Client: My target is the universal stress protein UspA from Gammaproteobacteria: MFKTILMPIDLQETHLAVKAVKIAIDEARKHSAEIHVLTVIPGFGMPLVSTFFPDNTIKDAMKTVAKELKKYIASNIPNDITTHPHIAEGSPAERILNLAEKLKSDLIIIPSHAQSLGQVFLGSCAAKVVEHARCSVMVIKG

My starting design is a 65-residue minibinder: MTKEEFKELEKEVYESMDFAKFLLWLAIVKVKQGDYKKAKLFFKAYILTAEYIIELIEELEKEEQ

Here is the predicted structure of the unmutated complex.
Amino acid sequence: MFKTILMPIDLQETHLAVKAVKIAIDEARKHSAEIHVLTVIPGFGMPLVSTFFPDNTIKDAMKTVAKELKKYIASNIPNDITTHPHIAEGSPAERILNLAEKLKSDLIIIPSHAQSLGQVFLGSCAAKVVEHARCSVMVIKG
Amino acid sequence: MTKEEFKELEKEVYESMDFAKFLLWLAIVKVKQGDYKKAKLFFKAYILTAEYIIELIEELEKEEQ
């Protein structure tokens, strides 16, 4: 039975996650599970960032992401489901796998959209997560 | 340059493109919130990142010859 669900969400492309969110809600209700919503943002370690972007600009970016993630959860996941927000920076696949391990997640639900070219193939992030995850992975093609 | 240096330059282009997309998204969020001061900051950061990306692409262009 799935009790701890990890669901990565791209806040820049929330329309691509509609089906995955519905499935995550259904799974959470079926099993009385918690949903952990993760968004991964680009890293701030680039030389350009350290040279031209002072710390309070980075703080403002992080506050903005945190606020948008909370709004997304409030708008898209019913309040009777225990839900936890998470923000990480870096490589999406690596951050998803790291958080899944830390949380001892038993299910990862990943939206996998057919980007460019209109083909229905597994995205590179989803492929890496499926390959290396130590728990069940559900890839939702939209 | 070496093959390794070329691959690192390509990687930096794609990483910088991802960062530019993120900055644009932040700017748009701030416009929608009516926080025009922060929106301008994120737009300026976006422009700077785009100019940097152009410089990187120019370096890749030189190596195609």

How does it sit?

Consultant: Along binder helix 1, F19 and F22 cover the target loop around P42 and F44, W25 meets target L11, Q12 and E68, and L26, V29, K30 and Q33 follow the target helix bearing T64 and E68. Helix 2 reaches target L48, F53, D60 and A61. All structures and binding outcomes here are predictions, with no measurements behind them.

Client: What does the first round, K30E/Y46H, do?

Consultant: Computed binding goes up, making this the current lead. Binder E30 keeps lysine's hydrogen bond to target T64 but loses its packing, while position 46 has no lasting contact either way. The charge reversal may suit the surroundings, but neither substitution can be credited alone.

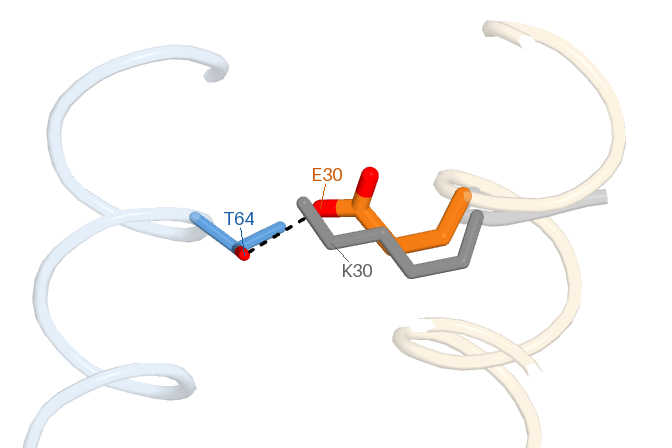
K30E beside target T64, with the old side chain gray, the new one orange and target residues blue. In every panel, a dashed line is a polar contact in that particular model; only those that persist from model to model count as bonds in the text.

Client: And F22H/W25L on that lead?

Consultant: Computed binding goes down sharply. Binder F22 was lying against target I41, P42 and V65, and W25 against target L11, Q12 and E68. The variant cannot be placed reliably, plausibly because a polar histidine and a smaller leucine remove too much hydrophobic surface.

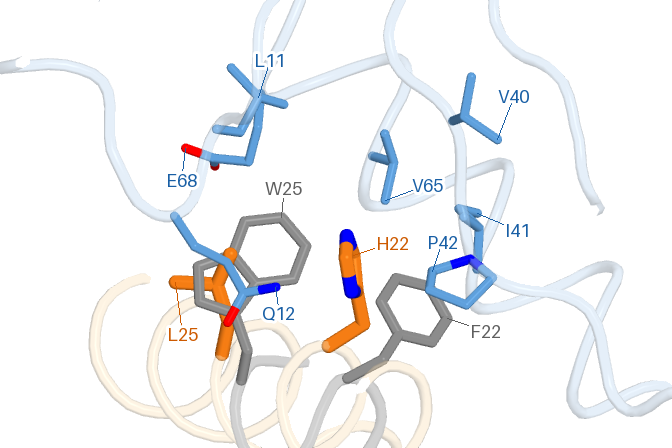
F22H/W25L with target L11, Q12, I41, P42, V65 and E68.

Client: What about F22I/F42K?

Consultant: It sends computed binding far down. Binder I22 keeps target I41 and P42 and adds Q12, but misses V65. On helix 2, K42 retains target A61 while losing T57 and D60. Losing either ring's broad surface could be responsible.

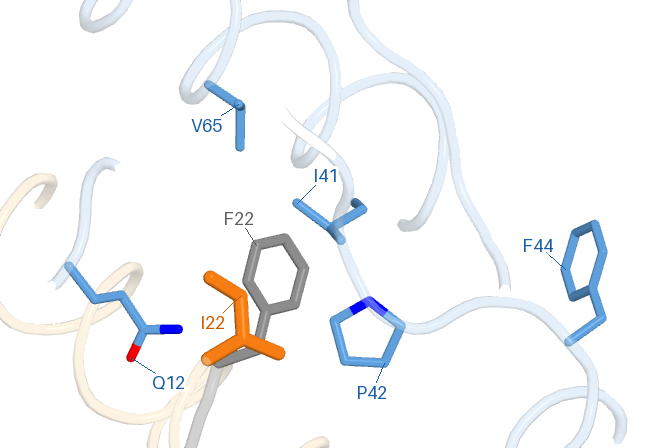
F22I among target Q12, I41, P42, F44 and V65.

Client: How does E30D/A45P fare?

Consultant: Computed binding drops steeply. The shorter binder D30 only grazes target T64, without the hydrogen bond, and P45 loses alanine's contact with target F53. Proline may also distort helix 2, since it cannot donate a backbone hydrogen bond.

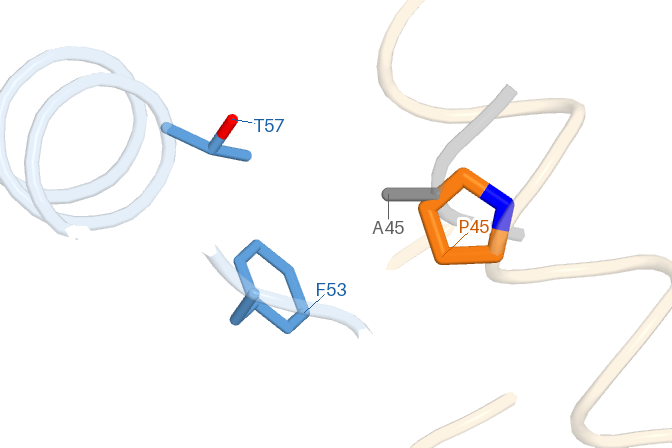
A45P near target F53 and T57.

Client: What happens with F19W/F42A?

Consultant: Computed binding goes down. Binder W19 keeps target P42, F44 and F53 but trades P47 and S50 for V49, while binder A42 lets go of target T57, D60 and A61. The binder also shifts, perhaps in response to added bulk on one helix and a gap on the other.

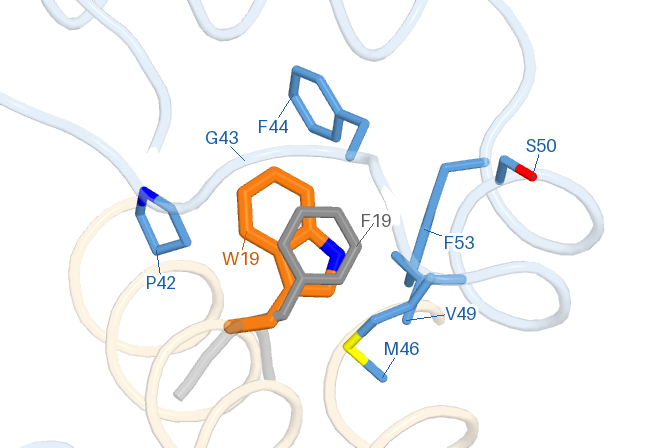
F19W against target P42, F44, V49, S50 and F53.

Client: And E15A/Y52F?

Consultant: Computed binding holds about level, so the lead stays. Binder position 15 loses target M46, and F52 rests on target V49 as tyrosine did, suggesting that the hydroxyl adds little.

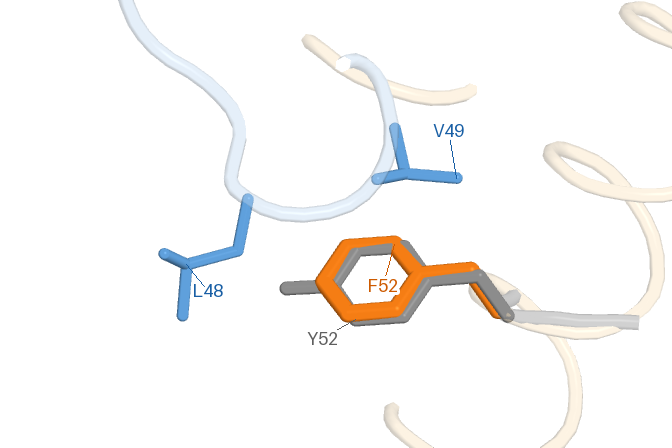
Y52F beside target L48 and V49.

Client: What does F19M/A45L give?

Consultant: Computed binding goes up, and both substitutions join K30E/Y46H in the current lead. Binder M19 keeps target P42, F44 and F53, releasing P47 and S50. Binder L45 reaches target P54 as well as F53. Leucine may fill space that alanine left open while flexible methionine adapts to the loop, though their effects cannot be separated.

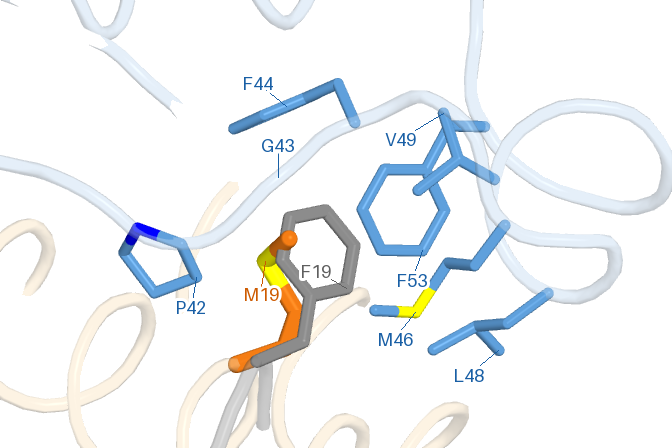
F19M among target P42, F44, M46 and F53.

Client: From there, L26M/L45I?

Consultant: Computed binding goes down a long way. Binder M26 touches target A61 and T64 as leucine did, but I45 loses target P54. Binder F22 and F42 also lose target A61 and D60, respectively. Both substitutions stay hydrophobic, so shape is the likely problem.

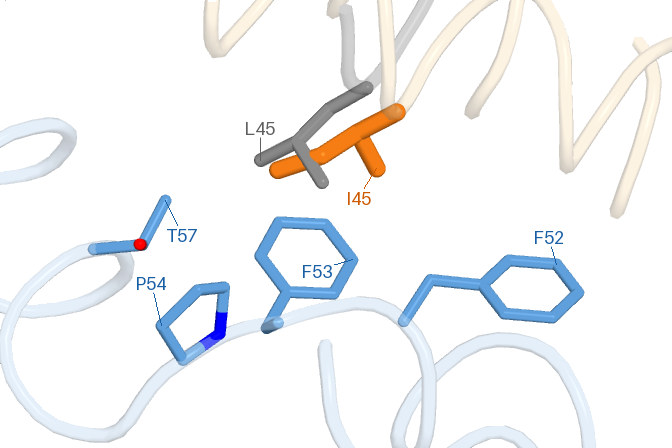
L45I with target F52, F53, P54 and T57.

Client: How about A50L/E51K?

Consultant: There is no real change in computed binding, and the lead stands. Neither helix 2 position engages the target steadily before or after, which probably explains the tolerance for added bulk and reversed charge.

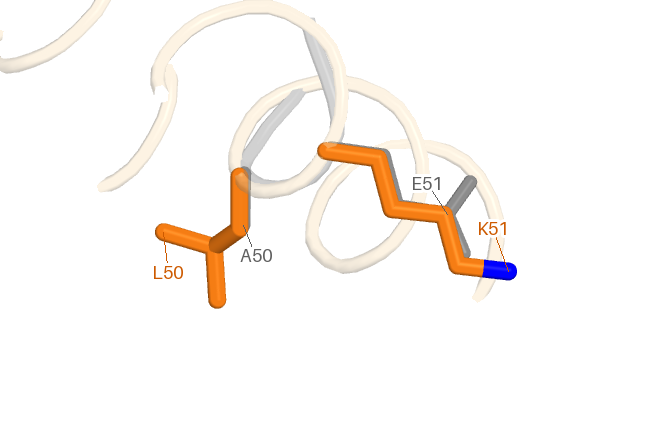
A50L/E51K, with no target residue near enough to draw.

Client: What comes of F22I/E30Q?

Consultant: This round takes computed binding down. Binder Q30 preserves the hydrogen bond to target T64, whereas I22 gains target Q12 but loses F44, A61 and V65. That points toward isoleucine being too short to bridge the target's loop and helix, although the lost charge at binder position 30 could contribute.

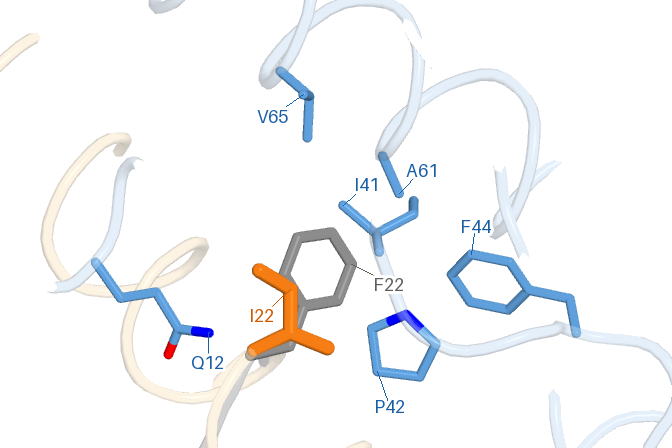
F22I with target Q12, I41, P42, F44, A61 and V65.

Client: And A27S/Q33N?

Consultant: Computed binding stays much the same, and neither is kept. Binder position 27 remains without a stable contact. The shorter N33 loses the hydrogen bond to target E68 and merely brushes target K67, E68 and K71, so that bond appears dispensable.

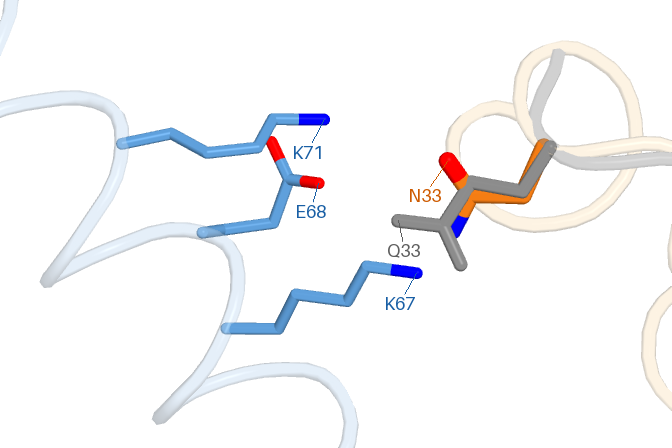
Q33N near target K67, E68 and K71.

Client: Where does F22W/E30Y land?

Consultant: Computed binding goes down. Binder W22 gains a backbone hydrogen bond with target Q12 and touches T39, but gives up target F44 and A61. Binder Y30 keeps the bond to target T64 and adds packing there. The larger rings may disturb the surrounding fit, as binder M19 loses target F44 and binder V29 loses target T64.

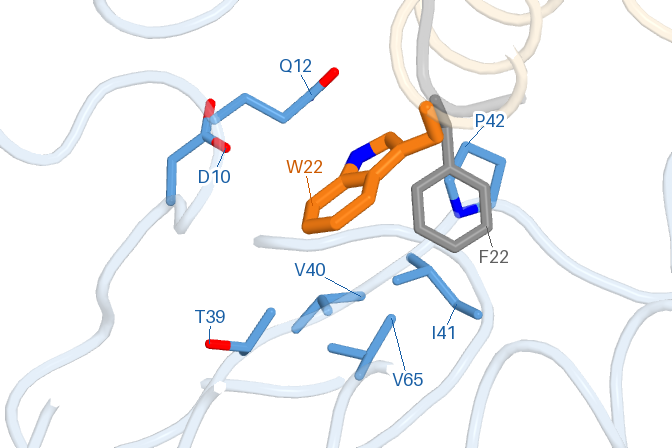
F22W among target Q12, T39, I41, P42 and V65.

Client: What about Y36I/L48I?

Consultant: It leaves computed binding essentially unchanged, with the same lead. Binder position 36 has no persistent target partner, and binder I48 leans on target F52 just as leucine did. That contact seems to accept either shape.

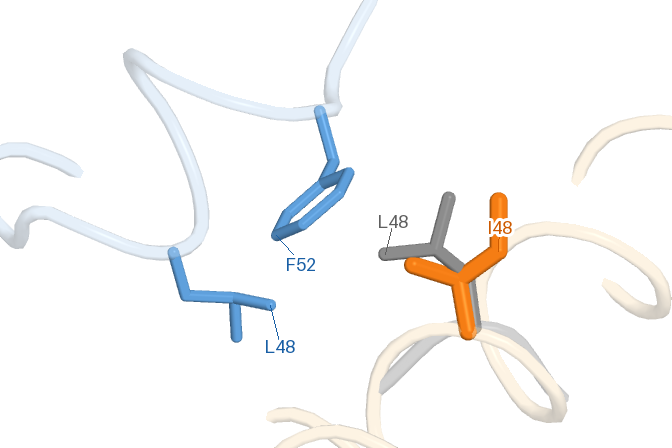
Binder L48I beside target L48 and F52.

Client: And I28K/E63A?

Consultant: Computed binding is about even, so neither carries forward. Binder positions 28 and 63, on helices 1 and 2, form no regular target contacts in either version, and their charges seem to matter little.

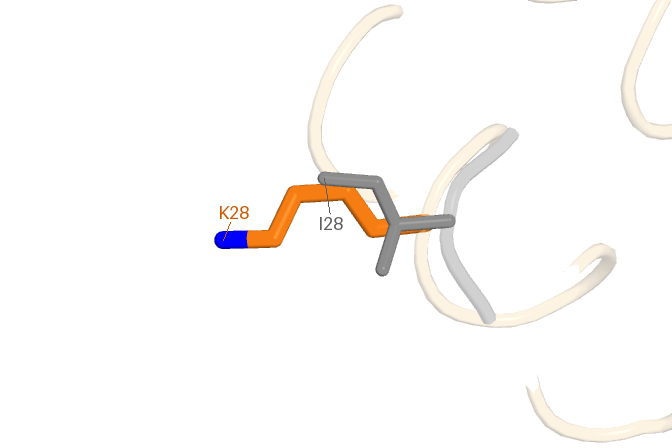
I28K, with no target residue within drawing range.

Client: What if the pair is E10Q/I28K?

Consultant: Again computed binding holds steady, as does the lead. Neither helix 1 position settles against the target. Binder M19 picks up target M46, without apparent benefit.

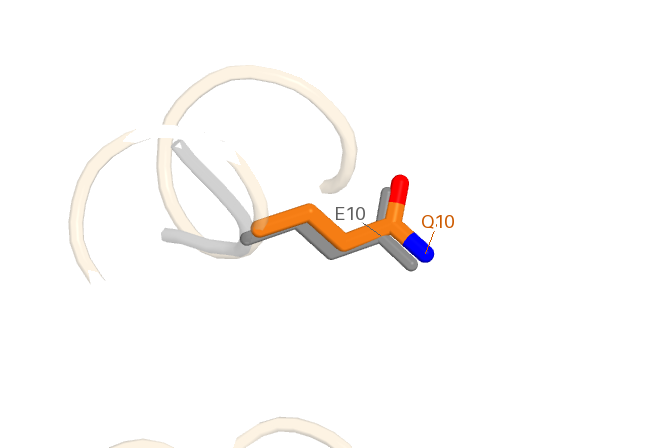
E10Q, with no target residue close enough to show.

Client: How does Y14L/Q33N do?

Consultant: Computed binding stays roughly where it is, and the lead is retained. Binder L14 loses tyrosine's contact with target F121, and N33 again forfeits the hydrogen bond to target E68. Both interactions seem peripheral.

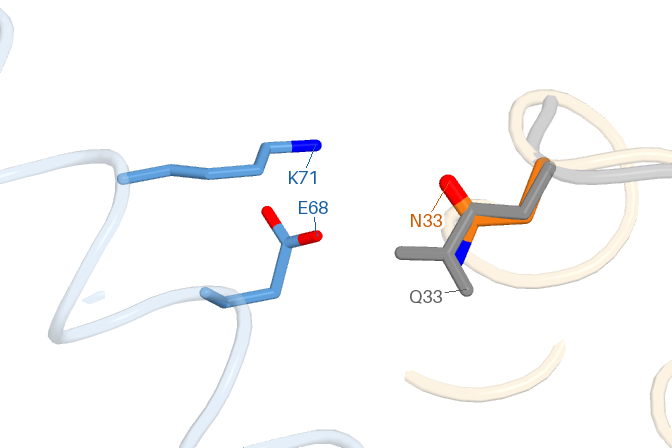
Q33N beside target E68 and K71.

Client: And W25A/L26V?

Consultant: Computed binding goes down heavily. Binder A25 keeps target Q12 but loses L11 and E68, while V26 keeps target T64 and loses A61. Shrinking these neighbours probably hollows out the middle of the interface, though their shares are unknown.

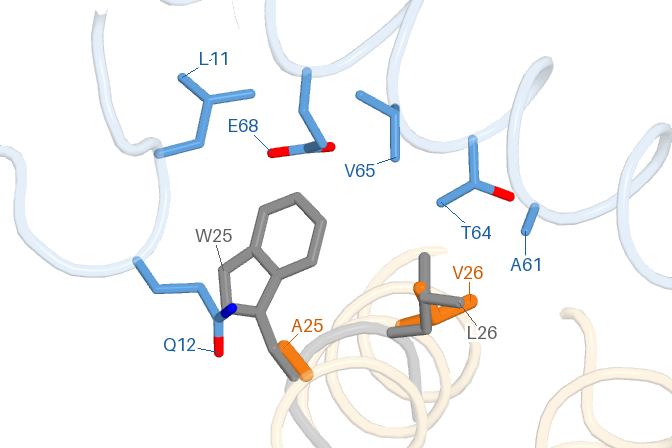
W25A/L26V with target L11, Q12, A61, T64, V65 and E68.

Client: Which design comes out best overall?

Consultant: The one carrying F19M/K30E/A45L/Y46H, with computed binding far above the start and a confidently predicted interface: MTKEEFKELEKEVYESMDMAKFLLWLAIVEVKQGDYKKAKLFFKLHILTAEYIIELIEELEKEEQ

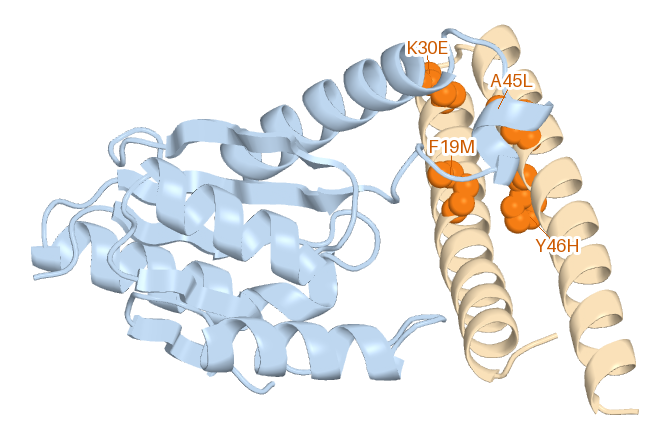
The whole final complex, with the target pale blue, the binder pale orange and side chains that differ from the start as orange spheres.

Client: So what does this target want from a binder?

Consultant: The predictions favor a closely fitted hydrophobic face, though paired substitutions make each position's role an inference. On binder helix 1, that means phenylalanine at 22 spanning target I41, P42, F44, A61 and V65, tryptophan at 25 against target L11, Q12 and E68, and leucine at 26 against target A61 and T64. Flexible methionine at 19 suits the target loop, and glutamate at 30 can hydrogen-bond to target T64. On helix 2, they favor phenylalanine at 42 by target D60 and leucine at 45 over target F53 and P54.

They argue against replacing binder F22 with smaller, larger or more polar side chains, trimming 25 and 26 together, removing the ring at 42, shortening 30 to aspartate, or putting proline or isoleucine at 45. Binder positions 14, 15, 33, 48 and 52 look more forgiving, as do most of those tried outside the interface.